# Side-chain substitutions in a minibinder for archaeal histone HAN1

Target, archaeal histone HAN1 subunit A: MPILPVAPVSRLIREAGAKRVSESARDELAAILESYGLEVAQEAVGWANHAKRKTVKAEDIREAVKRIKPPRSGD

Starting minibinder, 75 residues: SDEETERIVAEIRRLIESLPPKDRRILEAMIQLARETRSYARRLGDPELALIGRVILVGALERARRLVEERRRAQ

The predicted pose of the binder on its target:
Amino acid sequence: MPILPVAPVSRLIREAGAKRVSESARDELAAILESYGLEVAQEAVGWANHAKRKTVKAEDIREAVKRIKPPRSGD
Amino acid sequence: SDEETERIVAEIRRLIESLPPKDRRILEAMIQLARETRSYARRLGDPELALIGRVILVGALERARRLVEERRRAQ
């Protein structure tokens, strides 16, 4: 399975406000980002294919995010 | 492609120049995560991981655009 580089994941957590980042926190966030990122990526490929394109554009990713996390009532 | 990636990075960096330092640091951290993810994916020959890197980068672009828009509305 893919493994995101962990050093920049730690840096992101620090920039969000953490003073210290445990290895388990870094690894857990990386795993969540990998899982979510792959789900979004696969959906975005579908949007590009529907448009008869081979290149995934930012608009495909935006549409993919909407489909995976549809707004709740009132969103 | 590397050309598309650099174009997106440049656009993010241009957008965030007007934002507070904390927002700039967070967006730069997202850029670095995306870049290192793509670099690592190439060393592994893993196109799914490379696409995850692009998802992260597009997310950073959307966040940068949203923050700039919010700042303009507050003016």

The binder's helix 2 lies along the target from the loop at Ile3 to the helical Glu15. Its helix 3 covers a largely nonpolar target patch that includes Leu38, Val40, Ala41 and Ile61, with Arg62 alongside. All structures and binding effects here are computed, and only experiments could confirm them.

## 1. Ala29→Gln

Q: Binder Ala29, in helix 2, rests against target Leu12 and Glu15. How does glutamine compare?

A: It ranks worse than the start, which remains the running best. No reliable bound arrangement emerges, and the longer side chain may lack room.

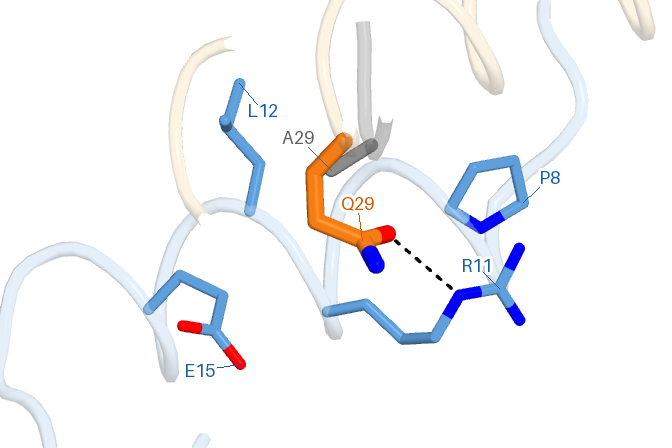
Ala29→Gln, with the old side chain in gray, the new one in orange, and target Pro8, Arg11, Leu12 and Glu15 in blue. In every panel, a dashed line is a polar contact in that particular model; only those that persist from model to model count as bonds in the text.

## 2. Glu36→Tyr

Q: Further along helix 2, binder Glu36 touches target Pro5 and Pro8. What does tyrosine do here?

A: Predicted affinity falls sharply, and the binder's placement becomes uncertain. Aromatic rings often stack on proline, but this one may be too bulky.

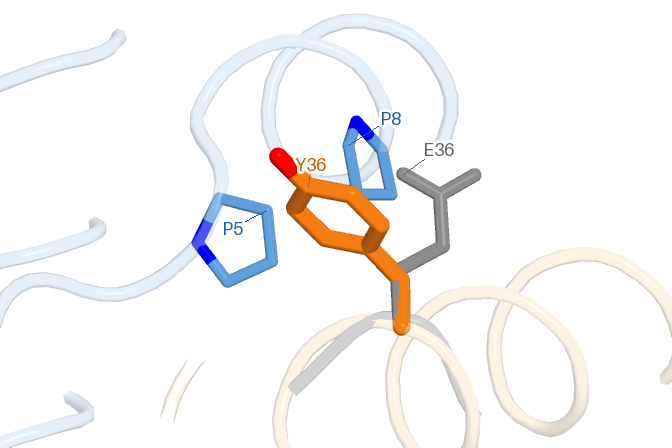
Glu36→Tyr, overlaid on the earlier pose beside target Pro5 and Pro8.

## 3. Val55→Asn

Q: Binder Val55, in helix 3, nestles among target Val40, Ala41 and Ile61. How does asparagine fare?

A: The variant ranks far worse and yields no dependable complex. A polar amide probably sheds water here without finding hydrogen-bond partners in return.

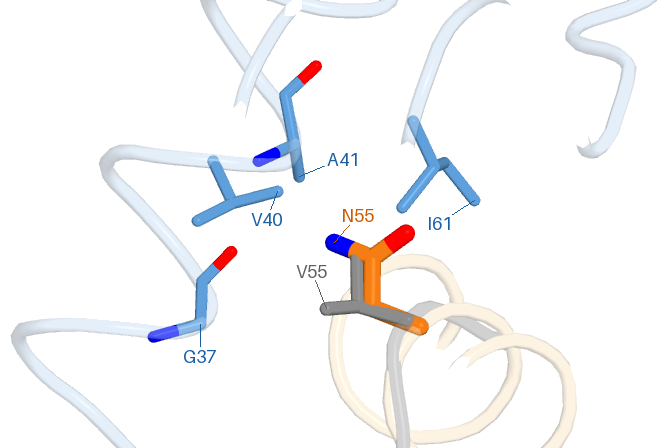
Val55→Asn, overlaid on the earlier pose with target Gly37, Val40, Ala41 and Ile61.

## 4. Tyr40→Glu

Q: Binder Tyr40, in helix 2, leans on target Ile3. What follows when glutamate replaces it?

A: Predicted affinity rises, making this the running best. Glu40 only grazes Ile3, and binder Thr37 loses contact with target Pro5. The ring seems dispensable, though these reduced contacts do not explain the gain.

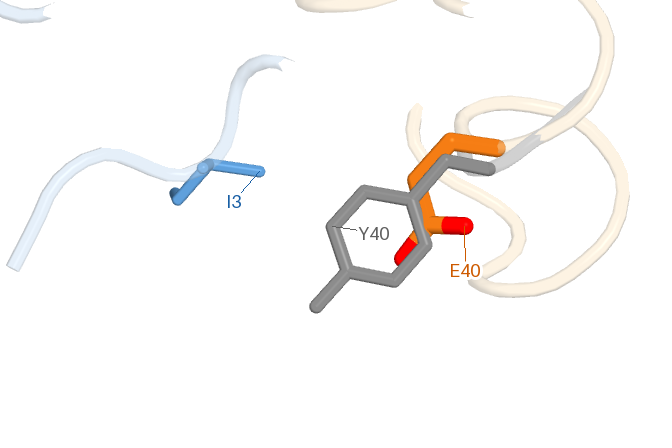
Tyr40→Glu beside target Ile3.

## 5. Leu33→Ile

Q: In the running best, Leu33 of helix 2 meets target Pro8 and Val9. What is the effect of its isomer, isoleucine?

A: The ranking is about level, so leucine stays. Isoleucine keeps both contacts and adds target Leu12, while binder Ala29 and Gln32 reach target Arg11 and Pro8, respectively. Either nonpolar shape appears to fit.

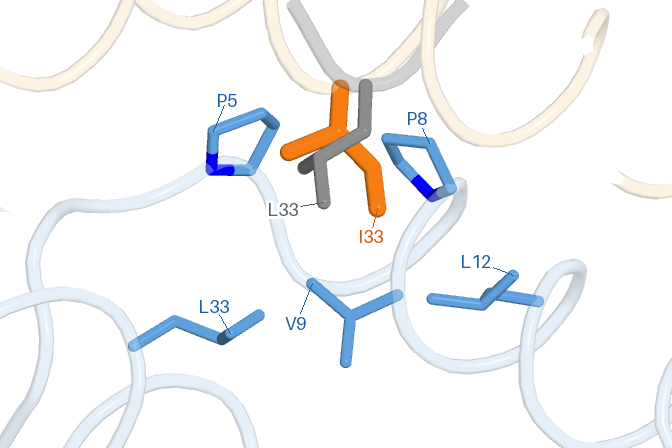
Binder Leu33→Ile among target Pro5, Pro8, Val9 and Leu12.

## 6. Ala29→His

Q: Binder Ala29 now sits against target Leu12. How does histidine do in its place?

A: It ranks far worse, with no trustworthy binding geometry. The rigid ring likely needs more space than alanine's methyl group occupies.

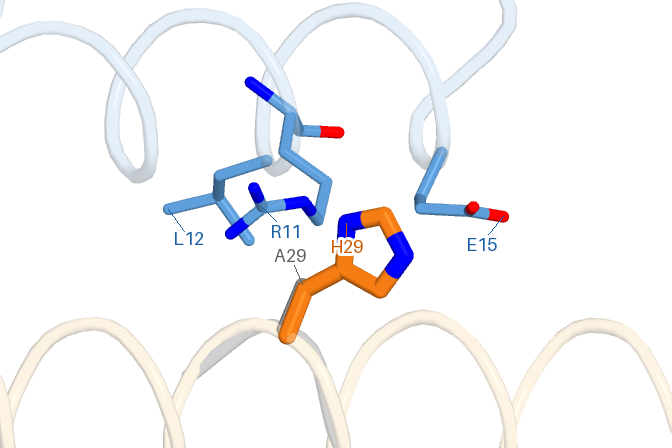
Ala29→His, overlaid on the earlier pose near target Arg11, Leu12 and Glu15.

## 7. Arg25→Tyr

Q: Binder Arg25, in helix 2, forms a salt bridge with target Glu15. What happens with tyrosine?

A: Predicted affinity falls steeply. Tyrosine still touches Glu15, but the salt bridge is gone, which probably accounts for the drop. New contacts from binder Ala29 to target Arg11 and binder Gln32 to target Pro8 do not compensate.

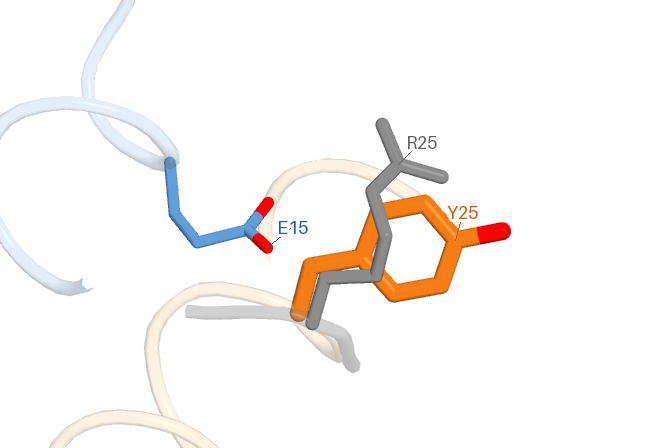
Arg25→Tyr beside target Glu15.

## 8. Ala29→Thr

Q: What if binder Ala29, next to target Leu12, becomes threonine?

A: The variant ranks worse. Threonine keeps Leu12, reaches target Pro8 and Arg11, and hydrogen-bonds to the arginine. Crowding, or threonine's weaker preference for helices, may outweigh these additions.

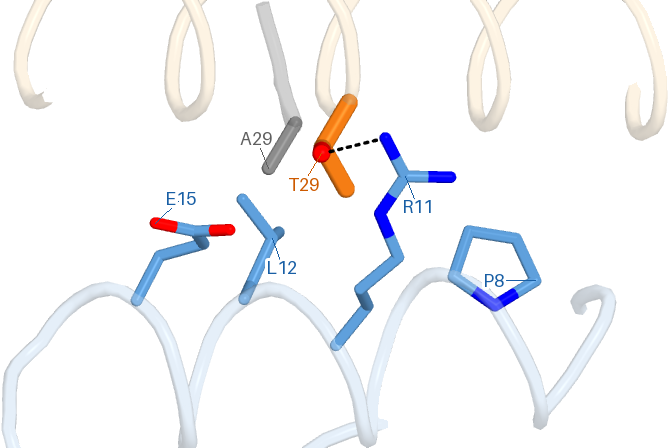
Ala29→Thr with target Pro8, Arg11, Leu12 and Glu15.

## 9. Ala29→Trp

Q: Binder Ala29 offers target Leu12 a methyl group. How does tryptophan's broad ring system compare?

A: It ranks far worse. The complex cannot be modelled with confidence, plausibly because the rings hold the helices apart.

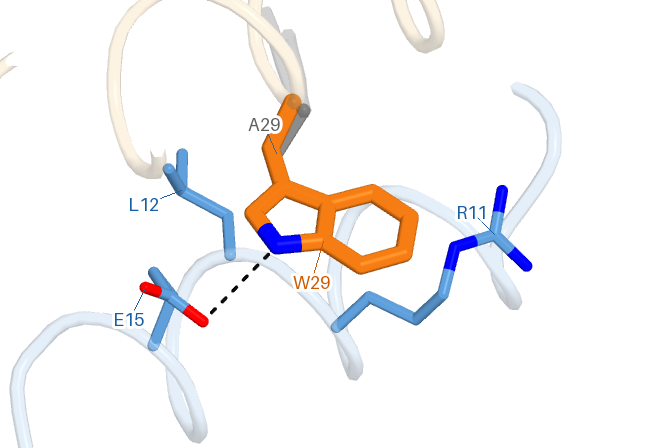
Ala29→Trp with target Arg11, Leu12 and Glu15.

## 10. Glu62→Lys

Q: Binder Glu62, in helix 3, makes a salt bridge with target Arg62. What does lysine change?

A: Predicted affinity falls a long way, and the bound position is unclear. Reversing the charge likely turns attraction into repulsion, with binder Arg65 already close to the same target arginine.

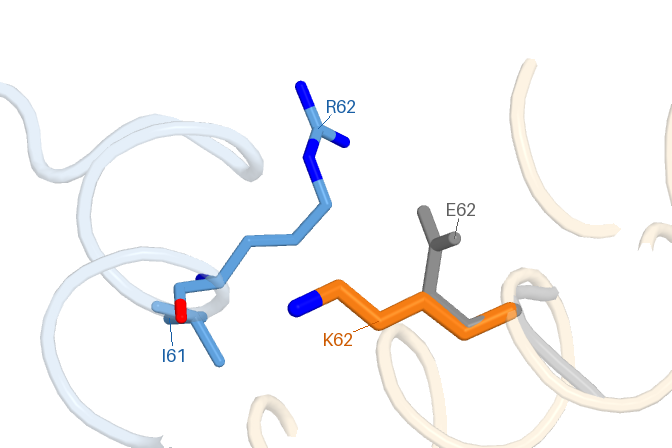
Glu62→Lys, overlaid on the earlier pose beside target Ile61 and Arg62.

## 11. Ala29→Glu

Q: How does the design respond to glutamate in place of binder Ala29, against target Leu12?

A: It ranks far worse. Glutamate touches Leu12 and forms a salt bridge with target Arg11, but also approaches the negative target Glu15. Repulsion and added bulk probably cost more than the bridge returns.

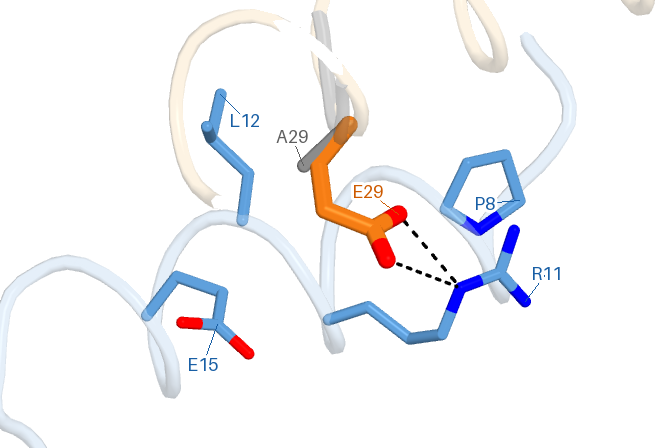
Ala29→Glu among target Pro8, Arg11, Leu12 and Glu15.

## 12. Val58→Ile

Q: Binder Val58, in helix 3, contacts target Ala58 and Ile61. Where does isoleucine rank?

A: It ranks worse, so valine stays. The partners are unchanged and give no clear explanation, although the extra carbon may strain a snug fit.

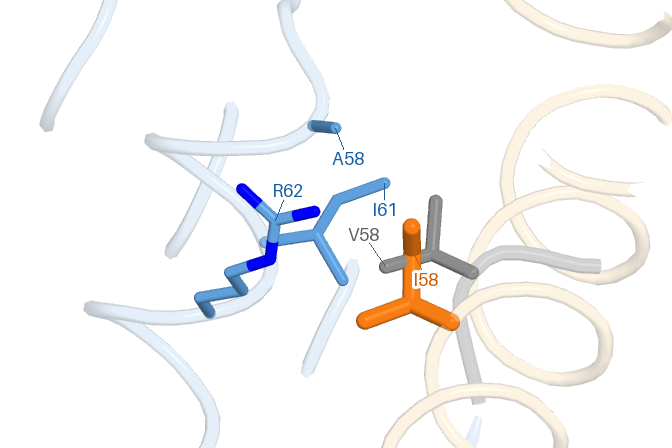
Binder Val58→Ile with target Ala58, Ile61 and Arg62.

## 13. Asp46→Asn

Q: Binder Asp46 lies in a loop and has no lasting contact with the target. What comes of substituting asparagine?

A: The variant ranks better and becomes the running best, retaining Glu40. Asn46 has no consistent target partner either, so contacts cannot explain the result. Removing a negative charge might affect the loop or longer-range electrostatics.

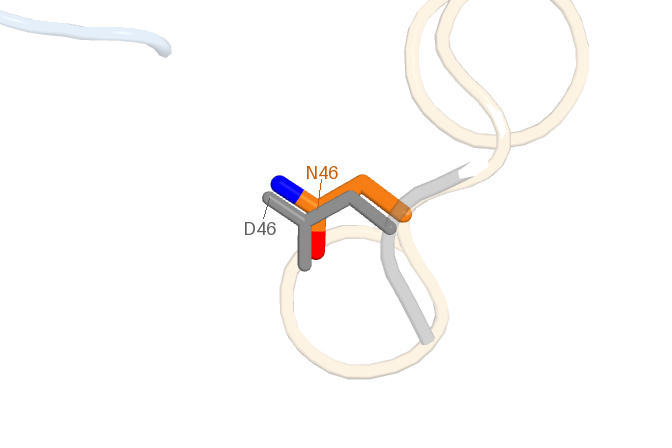
Asp46→Asn, with no target residue near enough to show.

## 14. Leu57→Ala

Q: Binder Leu57, in helix 3, makes no persistent target contact. How does alanine fare?

A: Predicted affinity rises, and Ala57 joins Glu40 and Asn46 in the running best. Alanine gains no target partner itself. Elsewhere, binder Glu4 meets target Lys57 and binder Gln32 meets target Pro8, while binder Ile26 leaves target Ala16. The smaller side chain may let the binder's helices settle differently.

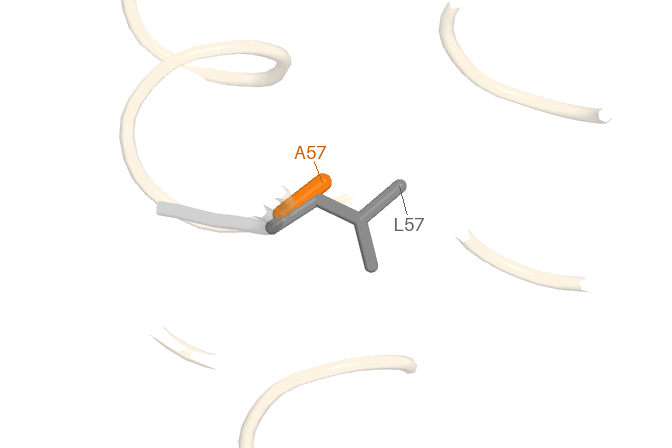
Leu57→Ala, with no target residue within drawing range.

## 15. Ala29→Tyr

Q: Binder Ala29 now touches both Arg11 and Leu12 of the target. What does tyrosine do in this setting?

A: It ranks far worse and gives no convincing bound structure. As with the other substitutions here, limited space is a likely cause.

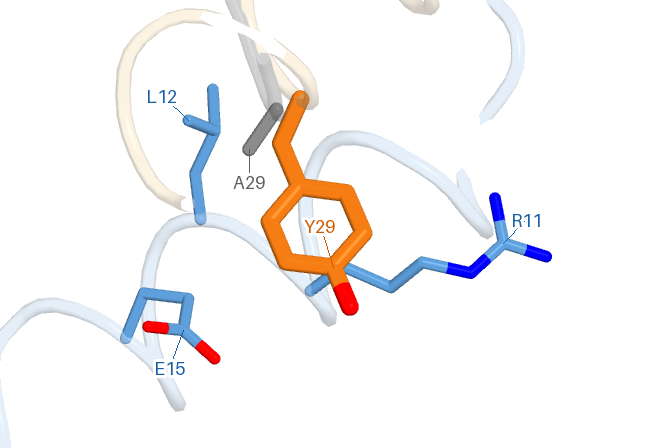
Ala29→Tyr near target Arg11, Leu12 and Glu15.

## 16. Met30→Phe

Q: Binder Met30, in helix 2, just brushes target Leu12. How does phenylalanine compare?

A: Predicted affinity is essentially unchanged, so methionine stays. The ring makes fuller contact with Leu12, apparently without a net benefit.

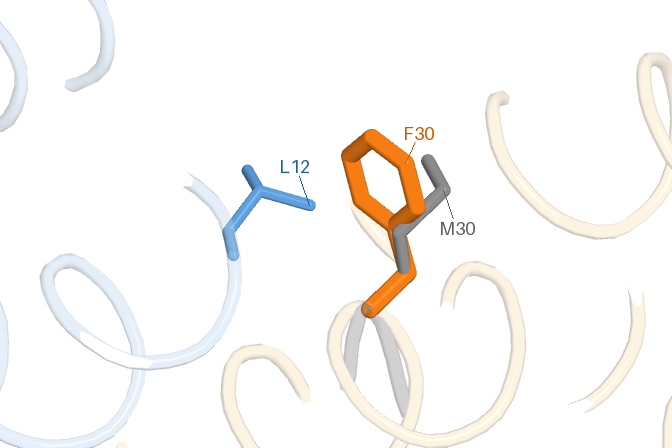
Met30→Phe beside target Leu12.

## The best design and what the target favors

The overall best is variant 14, which carries Tyr40→Glu, Asp46→Asn and Leu57→Ala. It ranks far better than the start, and its interface is predicted with confidence.

Final sequence: SDEETERIVAEIRRLIESLPPKDRRILEAMIQLARETRSEARRLGNPELALIGRVIAVGALERARRLVEERRRAQ

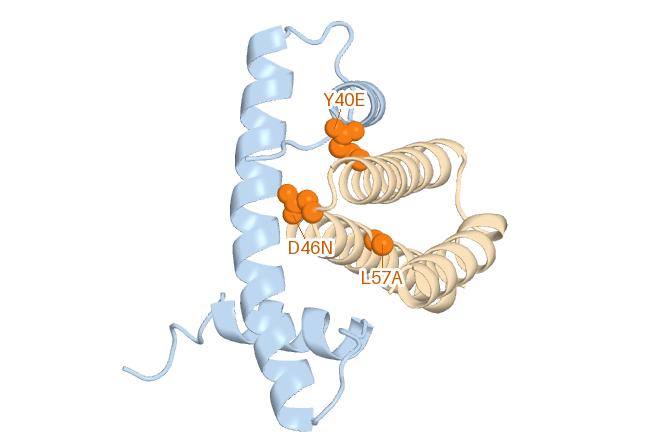
The final complex, with the target in pale blue, the binder in pale orange and the side chains that differ from the start as orange spheres.

The predictions favor a compact nonpolar center: binder Val55 against target Val40, Ala41 and Ile61, with valine preferred over isoleucine at binder position 58. Complementary charges flank it, pairing binder Arg25 with target Glu15 and binder Glu62 with target Arg62.

Along binder helix 2, they favor small alanine at 29, either leucine or isoleucine at 33, and glutamate over tyrosine at 36. Binder Glu40, Asn46 and Ala57 are also preferred, despite having little or no direct target contact.

The changes predicted to weaken binding, and so to avoid, include enlarging binder position 29, putting a polar amide at 55 and breaking either flanking salt bridge. Extra contacts alone do not ensure a better rank, since size and charge must also suit the site.